# A nanobody against a Streptomyces pentapeptide repeat protein

The starting design is a 125-residue nanobody that rests its CDR2 and CDR3 loops against a pentapeptide repeat-containing protein from Streptomyces.

Target sequence: MLDDVLFEGCKLDFTTFEKVRATGPVAFISCVLTEATFTDCDLSDAVFTDCTLRLTEFGAGRYRNTDFRENDLSQICGVANLAKVRIDPGQQSALAEALVNELDITIGDD

Starting nanobody: DVQLVESGGGLVNPGGSLRLSCAASGRTFSTYLMGWFRQAPGKEREFVVAILPNGIAFDAVSLEGRFTISRDNAKNTVYLQINSLRPEDTAVYYCASRELRGGVISLRADAFDYWGQGTLVTVSS

Co-folded model of the target and the binder:
Amino acid sequence: MLDDVLFEGCKLDFTTFEKVRATGPVAFISCVLTEATFTDCDLSDAVFTDCTLRLTEFGAGRYRNTDFRENDLSQICGVANLAKVRIDPGQQSALAEALVNELDITIGDD
Amino acid sequence: DVQLVESGGGLVNPGGSLRLSCAASGRTFSTYLMGWFRQAPGKEREFVVAILPNGIAFDAVSLEGRFTISRDNAKNTVYLQINSLRPEDTAVYYCASRELRGGVISLRADAFDYWGQGTLVTVSS
């Protein structure tokens, strides 16, 4: 359980967060989350900003109003699970790229 | 030294709105986490809302989004817009700041470095 906590500038690469519930404000700010995994978490209202999200997996869970603004989302996994999250308009193409890669969608010839 | 000065408190009716201001010192404003706490009579100082240097804000979930923080870098000022005021919002409101120096930080008063003297908000019952 996470309640009223900020992770600022933390190295959390390859970390697994399982069955974590955010019951108050939780923020990941400028954290390295390369290949980290969130599984069966409730991250509703959590904030991720200025993080390294390379191959970060957002598994099954709850993400109501989770704020992902100010991140490069092009390499995340689990886009299909991210219902009701908040992004900036400029992040739409990166999110689409992540989904295309995850689904092995072929673009153009080959 | 960093100085924080709050203003805008007063007596309001239930359902009303109020805008608090916090004037802050120069460069400290632009690189610090800025936030608002409140302390009701007989209670501990509690977290209300904070805003990061990049403008991303987060608030206490129990406040149901009625509290909106913003910042004006040109004036080194942080604002707190309080809507749909209730008698339980009666408290002294404090502006606070914290240097972002890494690690895991609890959003409690002891984690913030600089404080204003507070401004009283009273919501009539």

Numbering is sequential along each chain and follows no antibody scheme. Residues belong to the nanobody unless marked as the target's. All structures and binding effects here are computed rather than measured.

CDR3 runs alongside a target strand, with G103, I105 and L107 making backbone-to-backbone hydrogen bonds to target E8, L6 and D4, respectively. In CDR2, L52 meets target I29, F58 meets target L6, N54 hydrogen-bonds to target T49, and I56 lies against target T49, R69 and E70. Framework residues F47 and V61 cover target P25 and G24. Each new design is made from the best so far, called the incumbent, and compared with it.

## L to R at position 33

The predicted result of this mutation is far poorer binding. L33, in CDR1, only grazes target L6, yet with arginine the nanobody cannot be placed reliably. A charged group may be hard to accommodate beside that hydrophobic side chain.

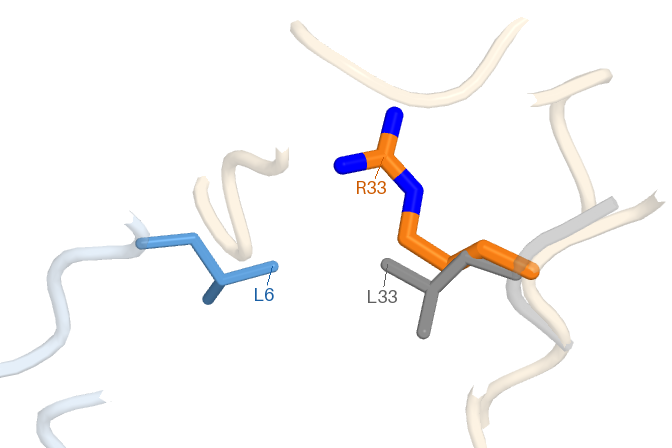
L to R at position 33 near target L6, overlaid on the earlier pose, with the old side chain gray, the new one orange and the target blue. Only one of the repeated predictions is pictured each time, with dashes for its possible hydrogen bonds; a bond that most other predictions lack is treated as absent in the text.

## L to I at position 52, F to D at 58, D to W at 59

Together these mutations give a large predicted impairment. The incumbent touches target I29 through L52, target L6 through F58 and, faintly, target P25 through D59; the variant has no dependable pose. Putting a carboxylate on a hydrophobic surface could be costly, but the mutations are not separated.

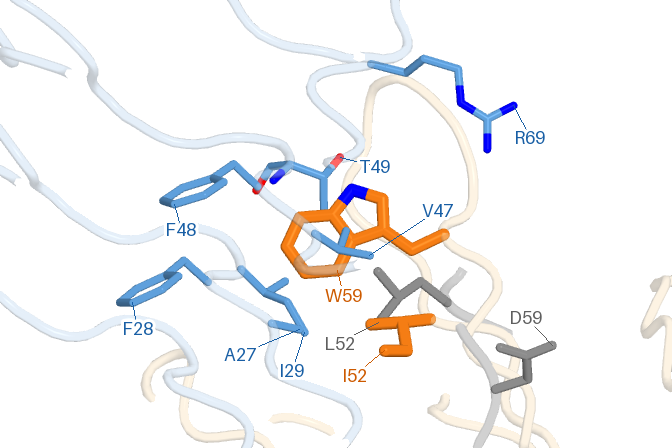
D to W at position 59 and L to I at 52, overlaid on the earlier pose, with target A27, I29, V47 and T49.

## L to V at position 52

This variant is expected to associate more readily than the incumbent. Valine keeps the contact with target I29, while F58 shifts from target L6 to A27. The mutation may let neighboring side chains settle differently, and it is carried forward.

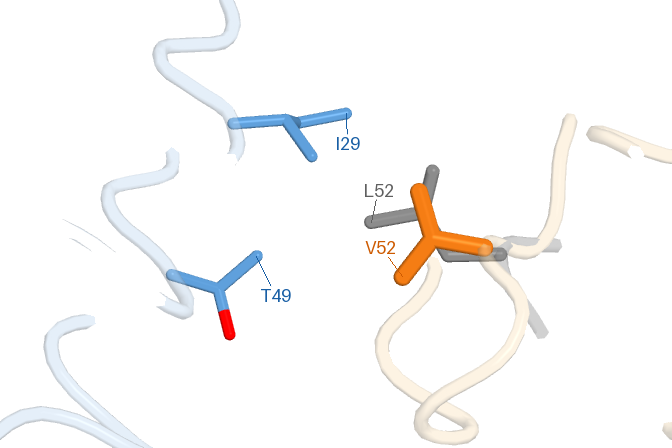
L to V at position 52, with target I29 and T49.

## G to K at position 102

As modelled, this design binds far more weakly than the incumbent. The backbone hydrogen bond from G102 to target E8 gives way to a lysine contact with target G9. N54 also loses target T49, and I56 loses target R69 and E70. Glycine may permit a loop shape that lysine disfavors.

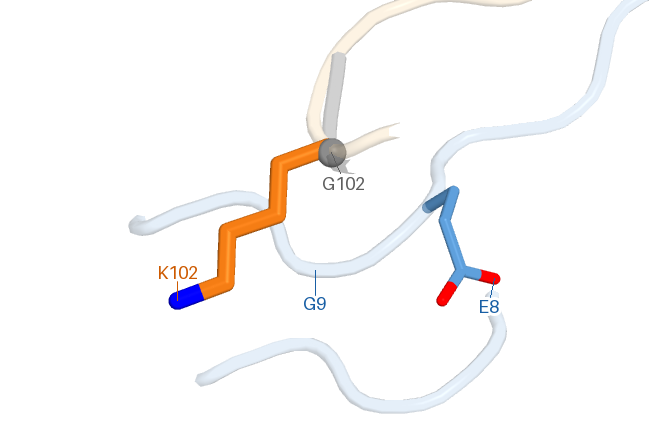
G to K at position 102, with target E8 and G9.

## L to S at position 33, V to Y at 52, A to V at 57

Against the incumbent, this design loses heavily on predicted affinity. Beforehand, V52 meets target I29, while L33 and A57 brush target L6 and V47. Afterward the pose is too uncertain to interpret, and no single mutation can be blamed.

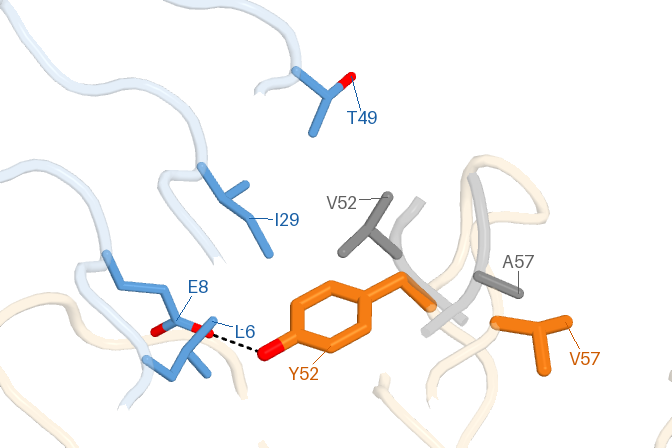
V to Y at position 52 and A to V at 57, with target L6, E8, I29 and T49.

## I to V at position 56, F to Y at 58, V to I at 104

If these mutations are introduced, binding is expected to weaken sharply. The shorter V56 keeps target T49 but no longer reaches target R69 or E70. Y58 trades target I29 for V47, and I104 stays on target F7. Although L33 moves against target L6, the N54 hydrogen bond disappears, and F47 and L107 leave target P25. These scattered losses may add up.

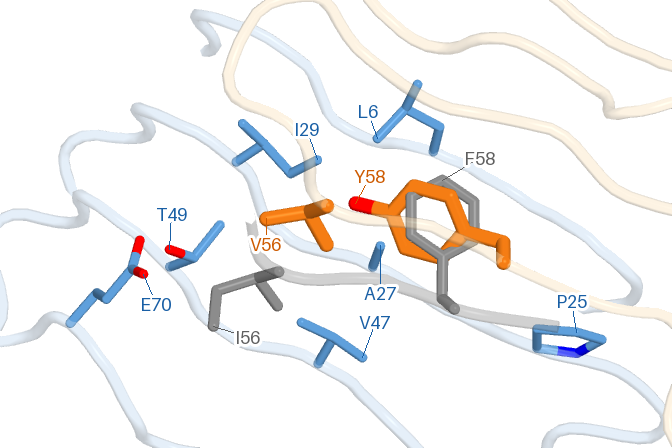
F to Y at position 58 and I to V at 56, with target A27, I29, V47, T49 and E70.

## R to K at position 101

The computed verdict is that binding is about unchanged. Either positive side chain only skims target E8, consistent with a conservative exchange. V61 gains a contact with target D45 to no evident benefit, and R101 stays.

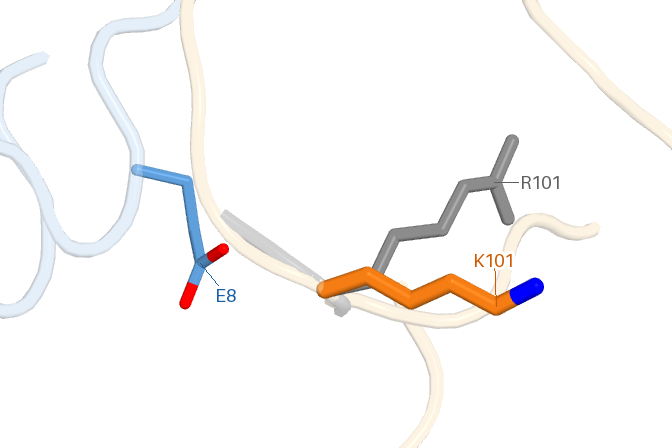
R to K at position 101, with target E8.

## L to D at position 33

Aspartate here brings a large predicted impairment. The light contact with target L6 gives way to an unresolved pose. Since both charges fare badly, the position may need hydrophobic character, perhaps to support the nanobody's own loops.

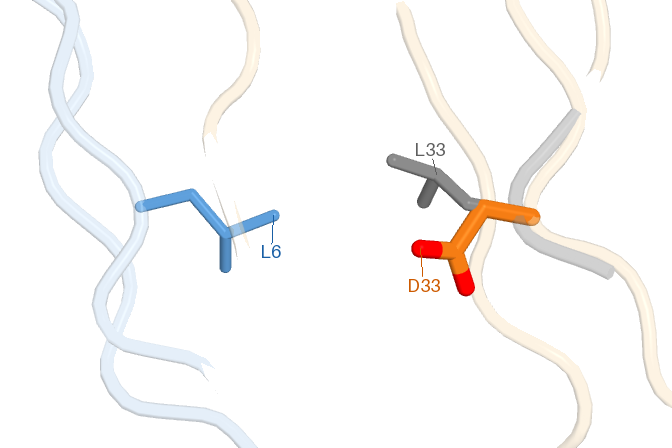
L to D at position 33, overlaid on the earlier pose, with target L6.

## A to G at position 57, D to G at 59, L to V at 100

This design is predicted to associate more readily than the incumbent. Positions 57 and 59 remain at the fringe of target V47 and P25, and V100 keeps the contact with target E8. The gains lie elsewhere: R98 forms a salt bridge with target E8, F58 reaches target V47, and L107 reaches target L6. Smaller residues may let their neighbors approach more closely, though none can be credited alone. All three are carried forward with V52.

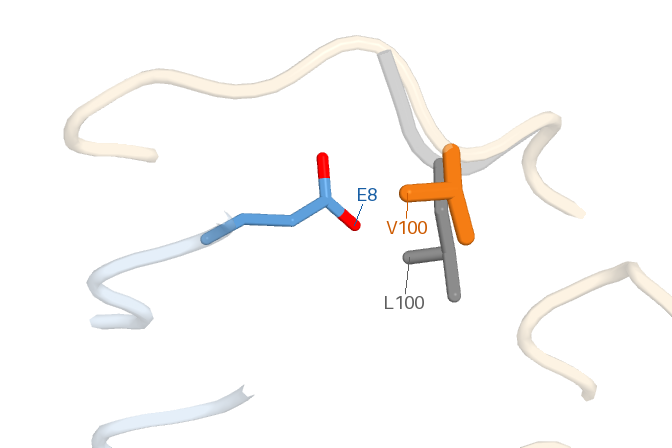
L to V at position 100, with target E8.

## F to G at position 58, G to L at 59, S to H at 106

In the calculation, this nanobody binds far more weakly than the incumbent. The ring spanning target A27, I29 and V47 is gone, although L59 and P53 take up those contacts. H106 only brushes target D3, D4 and V5. N54 loses its hydrogen bond, and I56 leaves target T49 and E70, suggesting that the substitute packing displaces CDR2.

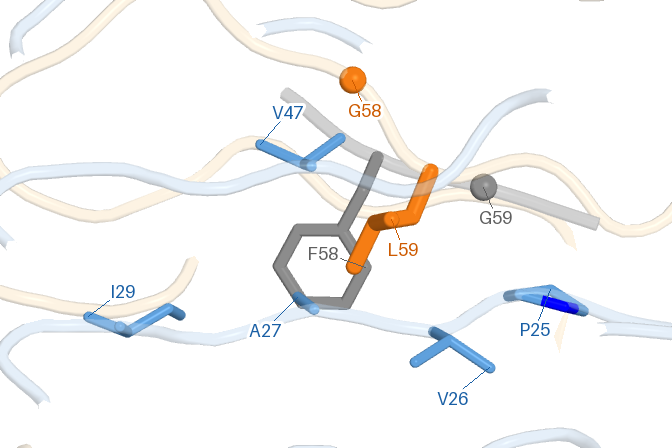
F to G at position 58 and G to L at 59, with target P25, A27, I29 and V47.

## G to K at position 102, alongside G57, G59 and V100

This variant also loses heavily on predicted affinity. Lysine again gives up the backbone hydrogen bond, leaving only glancing contact with target E8 and G9. No losses appear elsewhere this time, which points to a local cause.

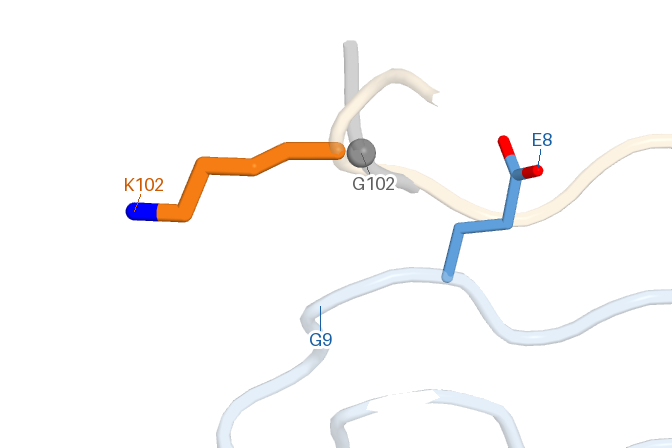
G to K at position 102, with target E8 and G9.

## G to N at position 59

With asparagine introduced, binding is expected to weaken. G59 grazes target P25, whereas N59 finds no lasting partner. I56 shifts from target R69 and E70 to target I29 and D50, F58 gains target L6, and N54 loses its hydrogen bond. The effect seems indirect, transmitted through the shape of CDR2.

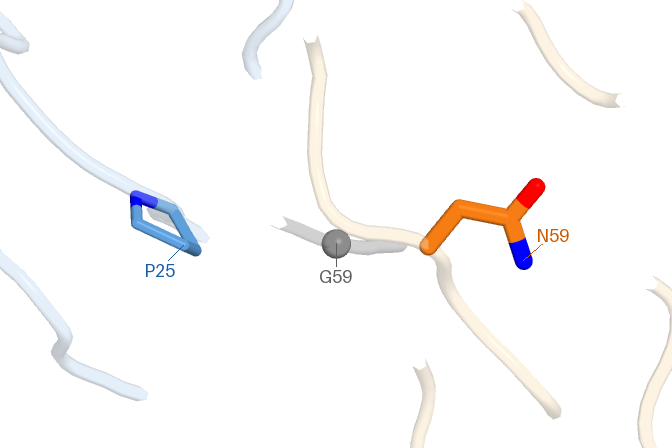
G to N at position 59, with target P25.

## S to T at position 106

The prediction for this mutation is essentially unchanged binding. Both small hydroxyl-bearing residues make only marginal contact with target D4, so the added methyl group probably has little to do. S106 stays.

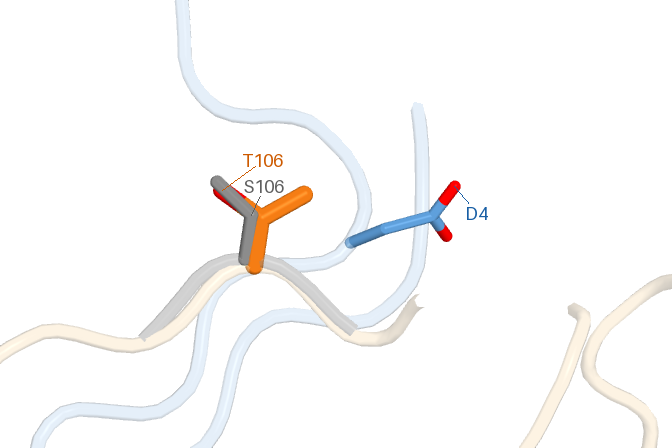
S to T at position 106, with target D4.

## V to F at position 52

Phenylalanine is a predicted wash. It keeps target I29 and adds target L6, A27 and T49, but F58 loses target I29. The rings may compete for the same surface, offsetting the gain. V52 stays, though the tie shows that small size is not required here.

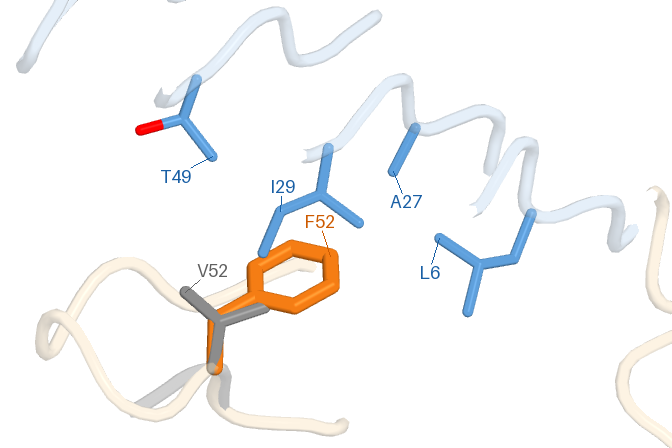
V to F at position 52, with target L6, A27, I29 and T49.

## V to R at position 104

This variant is expected to associate less readily than the incumbent. Arginine retains target F7 and adds target V5, so the contacts alone do not explain the decline. A nonpolar, strand-favoring valine may suit these hydrophobic neighbors better.

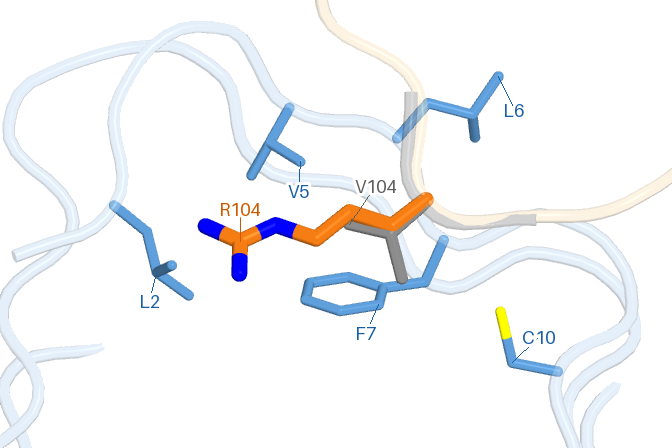
V to R at position 104, with target V5, L6 and F7.

## V to I at position 52, I to N at 56, F to L at 58

As modelled, this design binds far more weakly than the incumbent. The original side chains together cover target A27, I29, V47, T49, R69 and E70, while the variant finds no reliable placement. Making position 56 polar while removing the ring at 58 plausibly erodes that packing, but individual effects are unknown.

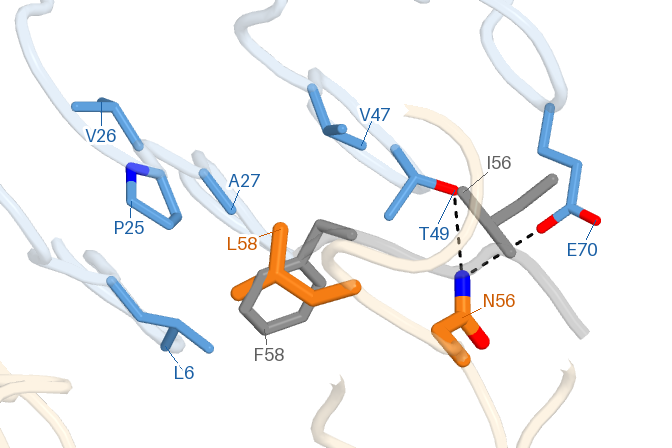
F to L at position 58 and I to N at 56, with target A27, V47, T49 and E70.

## The resulting design

The best design carries L to V at position 52, A to G at 57, D to G at 59 and L to V at 100. Its predicted binding is far better than that of the start, with moderate confidence in the modelled interface.

Final sequence: DVQLVESGGGLVNPGGSLRLSCAASGRTFSTYLMGWFRQAPGKEREFVVAIVPNGIGFGAVSLEGRFTISRDNAKNTVYLQINSLRPEDTAVYYCASREVRGGVISLRADAFDYWGQGTLVTVSS

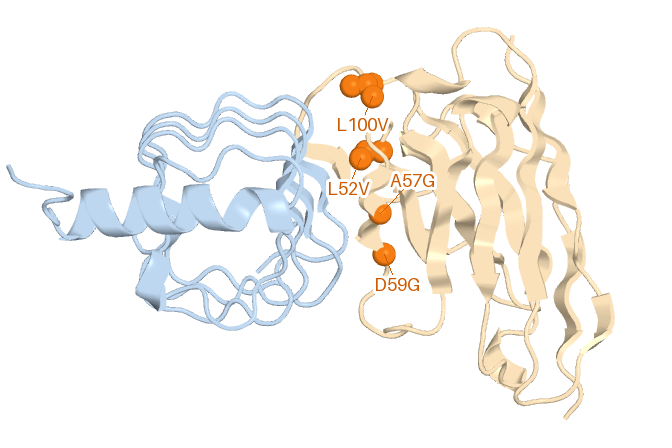
The final complex, with the target pale blue, the nanobody pale orange and the mutated side chains as orange spheres.

## What this target wants

The predictions favor a CDR3 whose backbone pairs with target D4, L6 and E8. Glycine suits position 102, R98 supplies a positive partner for target E8, and nonpolar V100, V104, I105 and L107 line this stretch. In CDR2, they favor a hydrophobic residue at 52, valine or phenylalanine, against target I29. The best design also keeps F58 over target A27, I29 and V47, N54 bonded to target T49, I56 reaching target R69 and E70, and glycines at 57 and 59, although only 59 among these is varied alone.

Conservative mutations at 101 and 106 make little predicted difference. The predictions disfavor charge at 33, lysine at 102, arginine at 104, asparagine at 59, and combinations that disturb the packing of I56 and F58.